Designing a minibinder for an HTH arsR-type domain-containing protein

The target is an HTH arsR-type domain-containing protein, or possibly one domain of it: MEPKRLIEDLLGSRARVKILKALALHEELTISLLIQKTKLNHALVSKHLRNLIDADLVQEKKFGRIKIYRYKIENVIARSFQTFLKIWEGEG

The starting design is an 87-residue minibinder: MAEELLKAFNNGDFEKAAELIKKLSAEELKEFFLEQVGLEILADFFVKLAKESPTKAIHFFGLGLFIKEQREINKKYGLSEDDDDDQ

This is the structural model for those sequences.
Amino acid sequence: MEPKRLIEDLLGSRARVKILKALALHEELTISLLIQKTKLNHALVSKHLRNLIDADLVQEKKFGRIKIYRYKIENVIARSFQTFLKIWEGEG
Amino acid sequence: MAEELLKAFNNGDFEKAAELIKKLSAEELKEFFLEQVGLEILADFFVKLAKESPTKAIHFFGLGLFIKEQREINKKYGLSEDDDDDQ
Repeated sequence: MEPKRLIEDLLGSRARVKILKALALHEELTISLLIQKTKLNHALVSKHLRNLIDADLVQEKKFGRIKIYRYKIENVIARSFQTFLKIWEGEG
Repeated sequence: MAEELLKAFNNGDFEKAAELIKKLSAEELKEFFLEQVGLEILADFFVKLAKESPTKAIHFFGLGLFIKEQREINKKYGLSEDDDDDQ
């Protein structure tokens, strides 16, 4: 069984999984970098970022007009997901 | 014992959580997972992982909680019909 496909099926979103992986790997990204790394359009990335912020997995940080999206490693579920990716993708 | 396992996980003490998983039977592990996560299709895999690698099982449990929470948010704001098909 491939857990990545199970995650995508149960979440109903390949796009959200791509965004989560990018954030878990890089920890802090602007929306422009998220778009670049996921190859998703701005509207779709913004929609998923909203859901992830509501789930307490991502923090929106503001520095004047610049917004940075930080993966909330202090959230035990977020940390566990990051570790899960390391274990499953690192081992095949 | 289930309360202690959940506390260890929530505190981020994954080593203690893995030790506690080793002490539970397959039936106890399945019951714990269903109580906390409620996603039956994941429960048998969790039990299998717990016997093979308690560490992998703990992080799979965390994934289960994440999925449960995301599905509840999807229901609250309407079903997520994400574009795996391009817009």

The site is a largely hydrophobic surface on the target's helices, including Leu10, Leu11, Ile77, Phe81 and Phe84. The binder lays its fifth helix across it, with His59 hydrogen bonding to target Ser80 and Gln70 to target Arg16. Binder helices 1, 2 and 4 add further packing. All structures and binding outcomes here are computed predictions, not laboratory measurements. Each round makes mutations in the parent, the best design so far, and is judged against it.

1. What happens when Leu63Asp, Ile67Tyr and Glu69Phe enter helix 5? Prediction: the variant binds far worse. In the parent, Leu63 rests against target Ile7, Phe81 and Phe84, and Ile67 against target Leu10. The variant cannot be placed reliably. Burying aspartate's charge among hydrophobic side chains is a likely cost, though the other mutations may contribute.

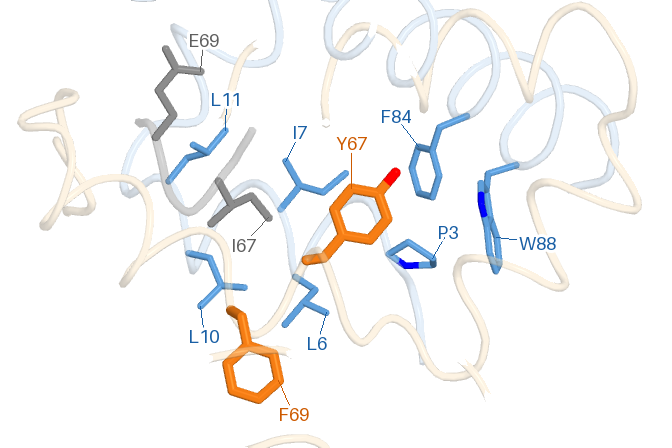
Ile67Tyr and Glu69Phe are overlaid on the parent's pose with target Leu10, Leu11 and Phe84, with old side chains gray, new ones orange and target residues blue. Here and below, any dashes link polar atoms that lie close in one sampled model; a bond that most other predictions lack is treated as absent in the text.

2. How does the binder fare with Phe14Tyr, Ile73Lys and Ser80Tyr? Prediction: binding is reduced. Phe14 in helix 2 originally meets target Val76, Ile73 meets target Ala55, and the binder's own Ser80 has no lasting contact. The new pose is uncertain, but a hydroxyl and a charge may suit these nonpolar partners poorly.

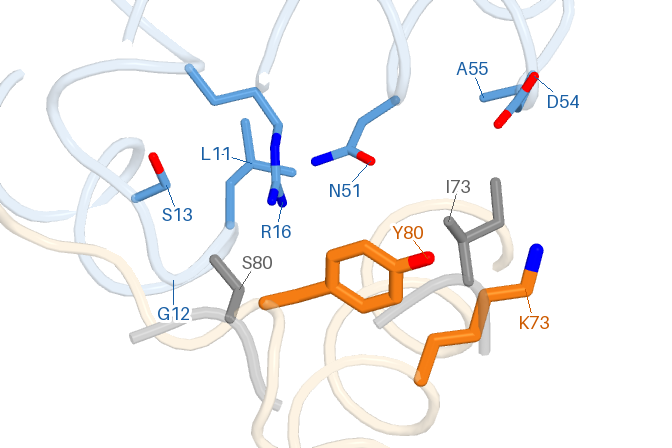
Ser80Tyr and Ile73Lys are shown with target Arg16, Asp54 and Ala55.

3. What about Phe14Glu with Asp82Tyr? Prediction: this is expected to be a weaker binder. Glutamate puts a charge where a ring covered target Val76, while loop residue Asp82 only grazed target Gly12. Lost hydrophobic packing is a plausible cause, although no dependable pose confirms it.

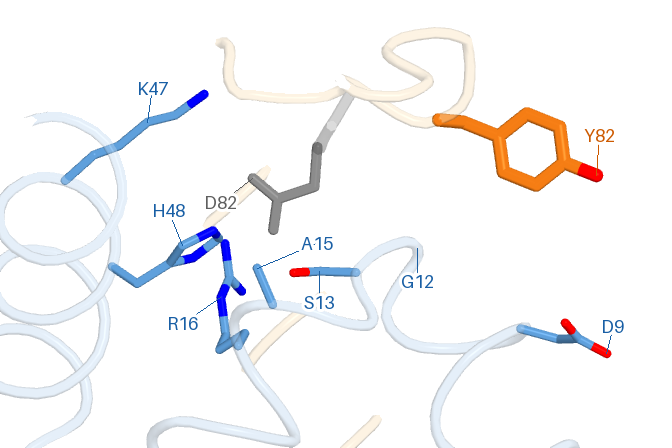
Asp82Tyr is overlaid on the parent's pose with target Gly12, Arg16 and Lys47.

4. What do Ile58Ser and Leu63Thr do in helix 5? Prediction: the pair is very harmful. Ile58 only brushed target Ser80, so suspicion falls on Leu63. Threonine is shorter and more polar, and probably fills the space by target Phe81 and Phe84 poorly. The variant's contacts remain unresolved.

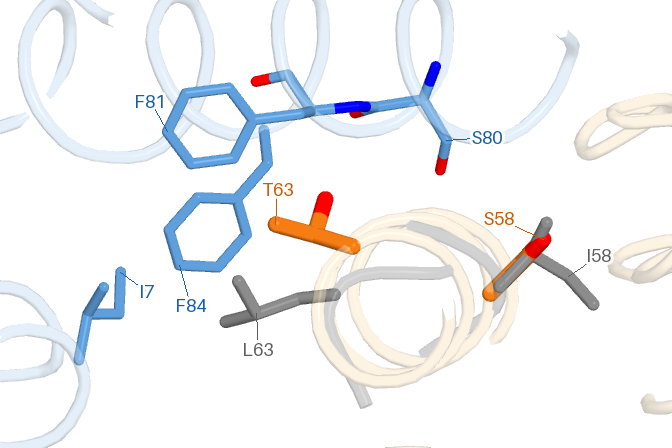
Leu63Thr and Ile58Ser are overlaid on the parent's pose with target Ile7, Ser80, Phe81 and Phe84.

5. How do Phe9Ile, Asn10Val and Glu69Ile affect binding? Prediction: it is greatly reduced. Phe9 in helix 1 lay against target Val76 and Ser80, whereas the other two residues made only marginal contact. No clear binding mode emerges. Isoleucine keeps position 9 hydrophobic but may be unable to replace the ring's broad surface.

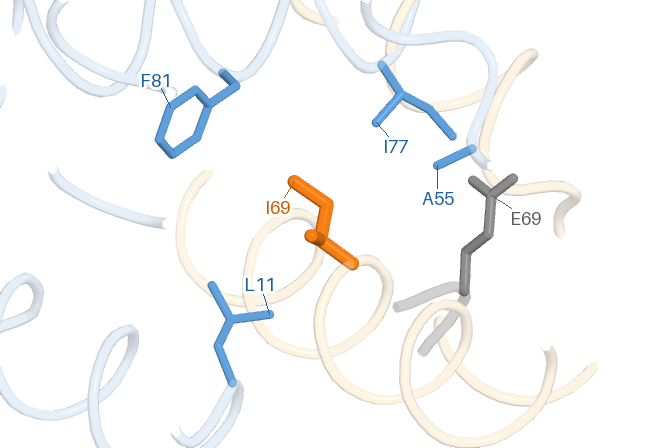
Glu69Ile is overlaid on the parent's pose with target Ala55 and Ile77.

6. What follows from Ile41Lys, Gly62Val and Leu63Tyr? Prediction: a much weaker binder is expected. Ile41 in helix 4 skimmed target Leu6 and Leu10, and Gly62 lay just within reach of target Ile77 and Ser80. Extra bulk at 62 and 63 could crowd the interface, though there is no trustworthy pose to check.

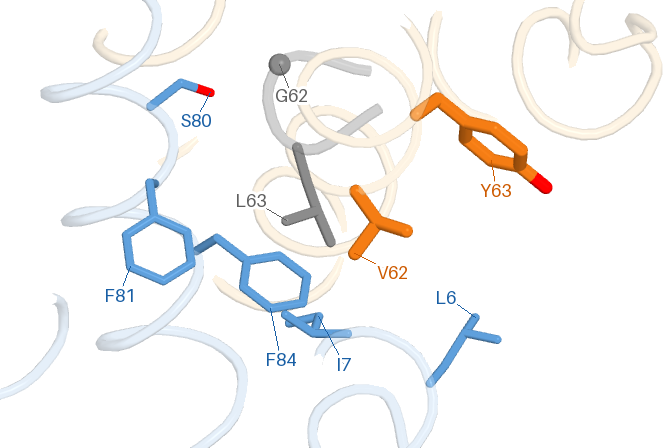
Gly62Val and Leu63Tyr are overlaid on the parent's pose with target Ser80, Phe81 and Phe84.

7. What if two rings give way to valine, through His59Val and Phe66Val? Prediction: the design binds far worse. His59 hydrogen bonded to target Ser80, and Phe66 reached target Leu11, Leu20, Leu57 and Ile77. Valine has no polar group and less reach, which may explain why the variant finds no convincing position.

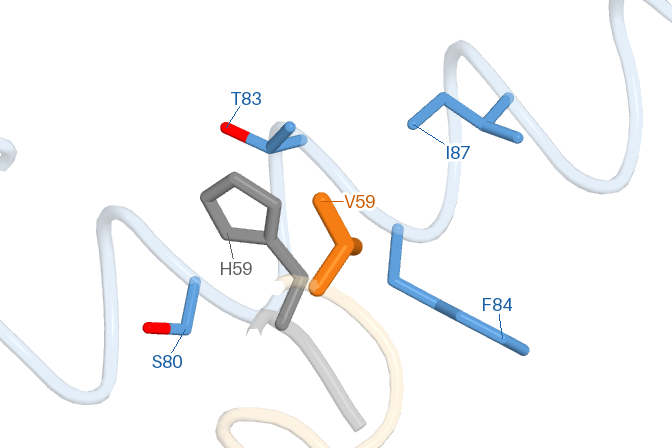
His59Val is shown with target Ser80, Thr83, Phe84 and Ile87.

8. How does the combination of Phe45Ile, Leu63Pro and Glu69Lys turn out? Prediction: it is severely harmful. Phe45 in helix 4 touched target Met1, and Leu63 sat against the target's aromatic rings. The new arrangement is uncertain, but proline cannot donate a backbone hydrogen bond and probably distorts helix 5.

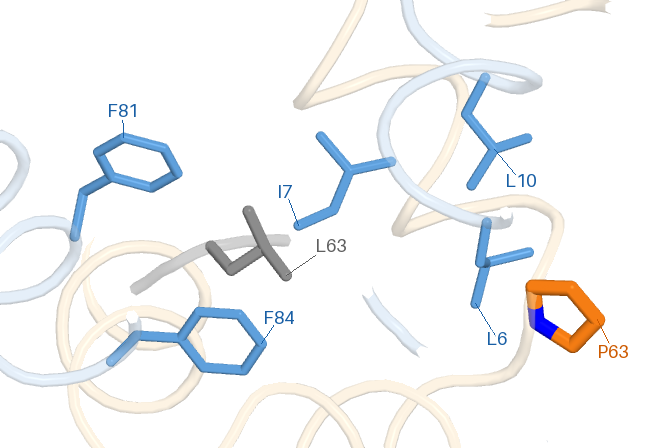
Leu63Pro is overlaid on the parent's pose with target Ile7, Phe81 and Phe84.

9. What is the effect of Phe45Ile, Phe66Ala and Gln70Glu? Prediction: binding is sharply reduced. Glutamate might in principle pair with target Arg16, the hydrogen bond partner of Gln70, but no reliable complex supports that idea. Alanine at 66 likely leaves a gap beside target Leu57 and Ile77.

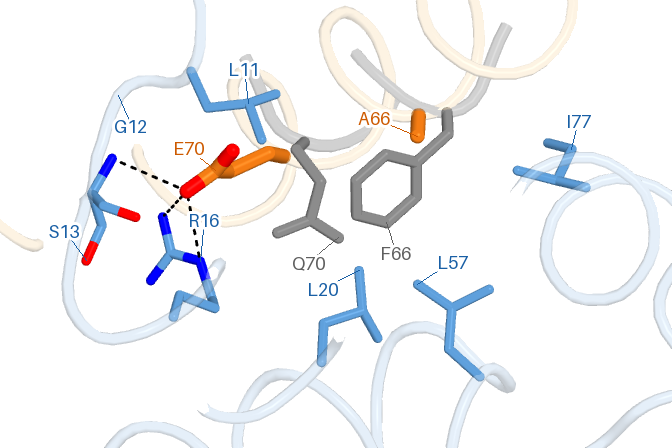
Gln70Glu and Phe66Ala are shown with target Leu11, Arg16, Leu57 and Ile77.

10. Where do Gln70Ala and Asp84Tyr take the design? Prediction: it binds worse. Alanine lacks the amide that bonded to target Arg16 and much of the chain that met target Leu11, a plausible cost. Asp84 in the tail only skirted target Ser13, Arg14 and Ala15, and where its replacement would sit is unclear.

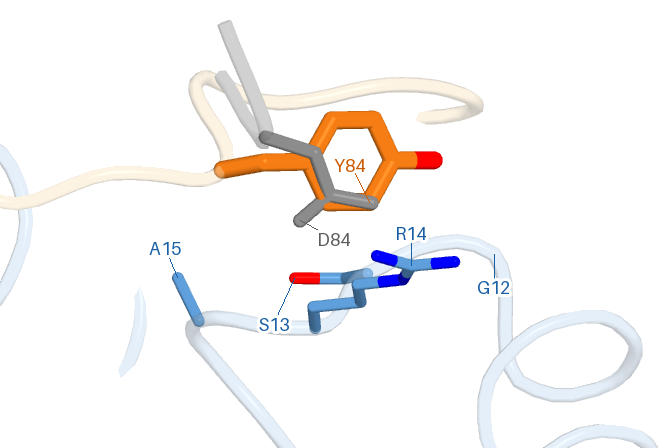
Asp84Tyr is shown with target Gly12, Ser13, Arg14 and Ala15.

11. With the starting design still the parent, what do Asn10Met, Leu49Phe and Phe66Ile do? Prediction: binding is improved, and all three carry forward. Leu49 in helix 4 had no steady partner, but Phe49 reaches target Trp88. Ile66 keeps target Leu57 and Ile77 while exchanging Leu11 and Leu20 for Phe81, so a ring is not essential here. Met10, like asparagine, only brushes target Val76, which binder Phe9 stops touching. Binder Phe45 and Lys56 gain target Leu6 and Trp88, respectively. Broader hydrophobic coverage may explain the gain, but no single mutation can be credited.

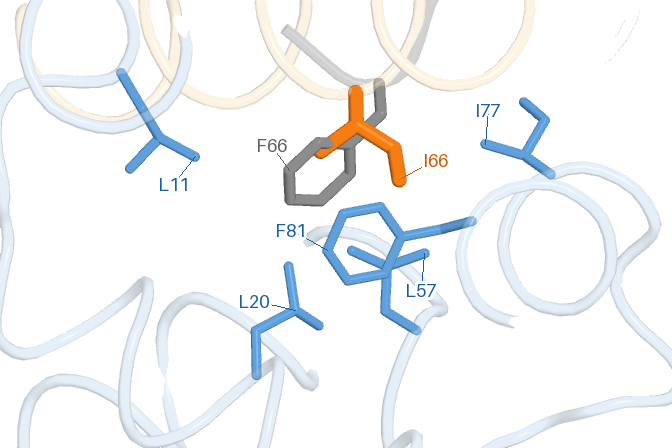
Phe66Ile is shown with target Leu11, Leu20, Leu57, Ile77 and Phe81.

12. What comes of adding Lys23Met and Leu42Met? Prediction: the pair is helpful, giving a new parent. Position 23 in helix 2 has no stable target contact before or after. Met42 in helix 4 keeps target Leu10 but gives up target Leu6, which binder Phe60 picks up. Flexible methionine may let its neighbors settle differently, though the contacts do not clearly explain the benefit.

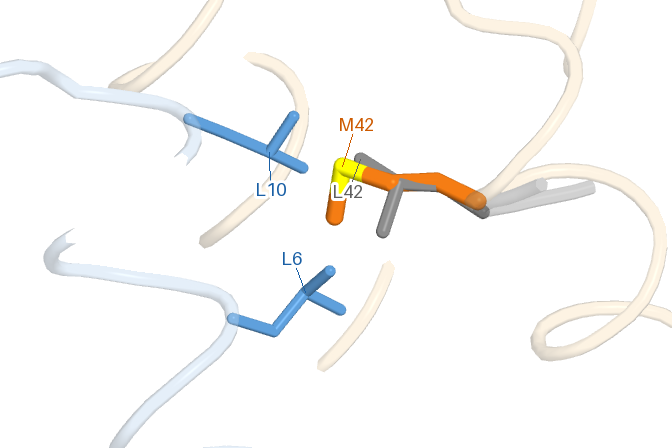
Leu42Met is shown with target Leu6 and Leu10.

13. How does this parent respond to Ile67Val, Glu69Lys and Asp86Asn? Prediction: a stronger binder is expected, and it becomes the parent. The smaller Val67 touches target Leu11 as well as Leu10. Lys69 rests on target Ala55 as glutamate did, and position 86 stays unengaged. Binder Phe60 shifts from target Leu6 to Leu10 and Phe84, while binder Leu63 trades target Ile7 for Leu11. This repacking may outweigh the hydrogen bond lost between binder Arg71 and the backbone of target Leu10. Glu69Lys also appears in round 8, a reminder that a group's outcome need not describe each member.

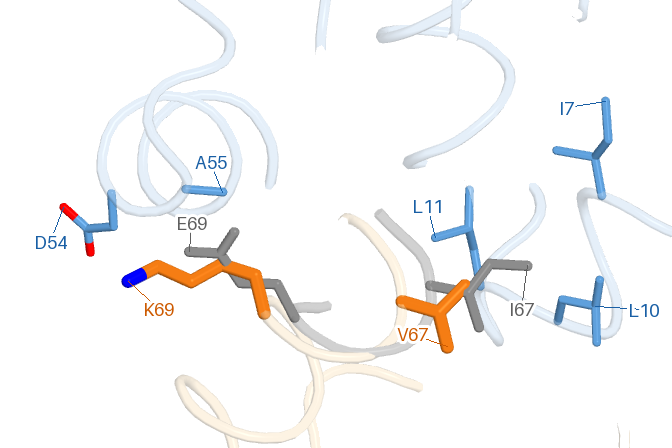
Ile67Val and Glu69Lys are shown with target Leu10, Leu11, Asp54 and Ala55.

14. What happens with Ile73Val, Asn74Phe and Glu81Trp? Prediction: the variant binds much worse. Val73 retains target Asp54 and Ala55. Phe74 presses on target Arg16 and Asn51, where asparagine only grazed Asn51, and binder Gln70 loses its packing with the former and its hydrogen bond to the latter. Trp81 meets target Leu11 and Gly12 in place of glutamate's salt bridge to Arg16. The added rings seem a poor exchange for these polar interactions.

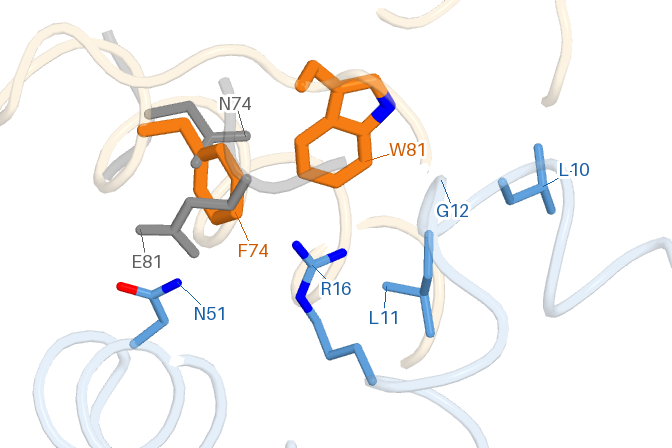
Glu81Trp and Asn74Phe are shown with target Leu11, Gly12, Arg16 and Asn51, with the parent overlaid on the new pose.

15. What difference do Glu52Gln and Asp82Glu make? Prediction: binding is essentially unchanged, and the parent is kept. Gln52 makes a faint new contact with target Glu2, while Glu82 loses aspartate's salt bridge to target Arg16. Binder Asn74 gains a hydrogen bond to target Asn51 and binder Asp84 meets target Ser13, perhaps compensating.

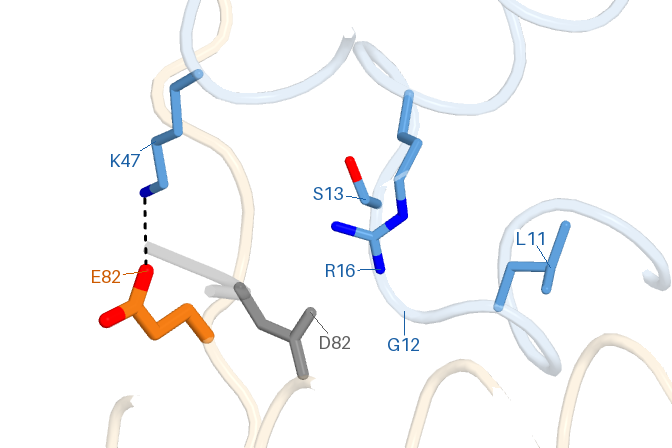
Asp82Glu is shown with target Ser13, Arg16 and Lys47.

16. What if three side chains shrink, through Phe45Val, Leu63Ser and Gln70Asn? Prediction: the set is very harmful. Val45 scarcely reaches target Leu6, and Asn70 keeps target Leu11 but loses Arg16 and Asn51. Ser63 still touches target Phe81 and Phe84, while binder Phe60 loses target Leu10 and Phe84. Despite new contacts elsewhere, the shorter side chains probably bury the hydrophobic surface less well.

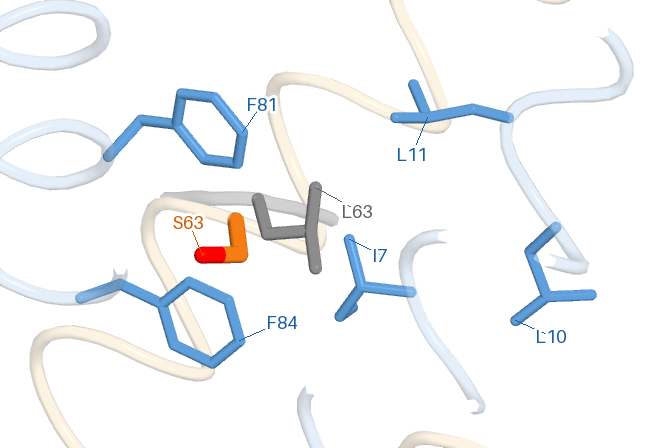
Leu63Ser is shown with target Ile7, Leu11, Phe81 and Phe84.

17. How do Phe9His and Phe14Met compare with the parent? Prediction: binding is reduced. His9 replaces packing against target Ser80 with a hydrogen bond, and Met14 has only glancing contact with target Val76 and Ser80, which the ring covered. The new bond apparently does not repay the lost aromatic packing.

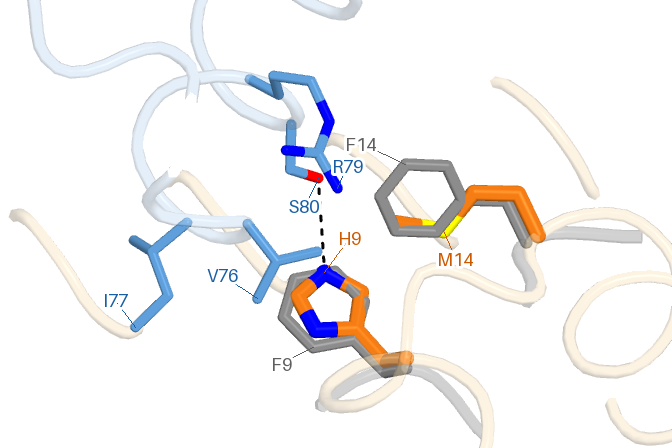
Phe9His and Phe14Met are shown with target Val76 and Ser80.

18. What results from Gly62Gln, Leu63Val and Leu65Val? Prediction: a far weaker binder is expected. The parent's Leu63 contacts target Leu11, Phe81 and Phe84, and its Leu65 contacts target Ile77. The variant has no well-defined pose. Valines reach less far and favor helices less, and glutamine may not fit where glycine sat.

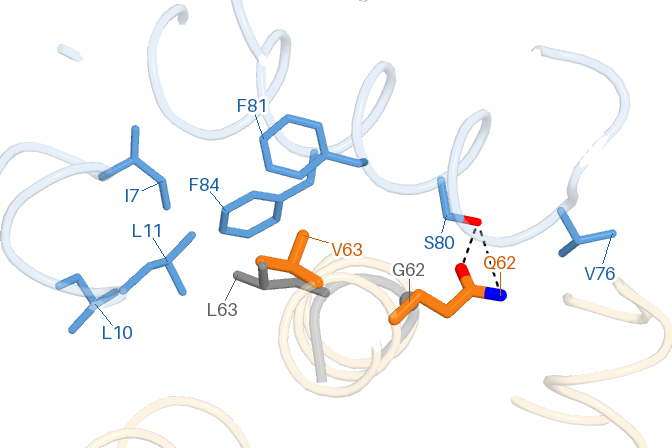
Leu63Val and Gly62Gln are shown with target Leu11, Ser80, Phe81 and Phe84.

The best design comes from round 13 and is predicted to bind far better than the start, with a confidently modelled interface. It carries Asn10Met, Lys23Met, Leu42Met, Leu49Phe, Phe66Ile, Ile67Val, Glu69Lys and Asp86Asn.

Its sequence is: MAEELLKAFMNGDFEKAAELIKMLSAEELKEFFLEQVGLEIMADFFVKFAKESPTKAIHFFGLGLIVKKQREINKKYGLSEDDDDNQ

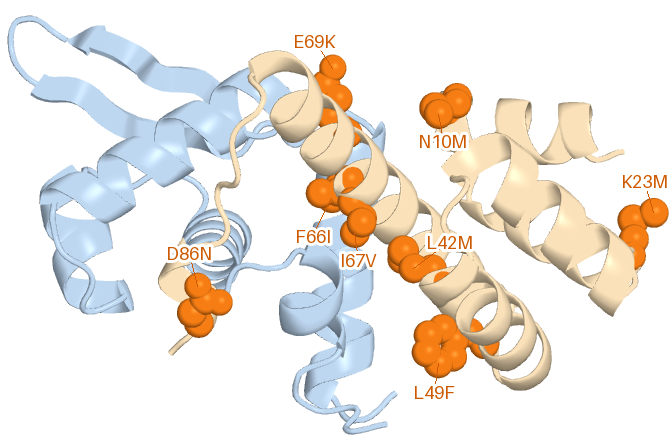
The final complex shows the target in pale blue and the binder in pale orange, with side chains that differ from the start as orange spheres.

What does this target want from a binder? The predictions favor a helix with closely fitted hydrophobic side chains: binder Phe60, Leu63, Leu65, Ile66 and Val67 over target Leu10, Leu11, Leu57, Ile77, Phe81 and Phe84. Because mutations always come in groups, each position's role is an inference. The case for Leu63 is strongest, since every variant replacing it is predicted to bind far worse. Position 66 accepts phenylalanine or isoleucine, while valine and alanine appear only in variants predicted to be much weaker.

Around that core, the predictions favor binder Phe9 and Phe14 near target Val76 and Ser80, Met42 and Phe45 against target Leu10 and Leu6, and His59 bonded to target Ser80. At the polar edge they favor binder Gln70, long enough to reach target Arg16 and Asn51, and an acidic tail facing target Arg16 and Lys47. There, the salt bridge from binder Glu81 may matter more than the one from Asp82. The predictions argue against polar residues or proline at 63, added bulk at 62, shorter side chains at 45 and 70, and large rings that displace the polar contacts around target Arg16.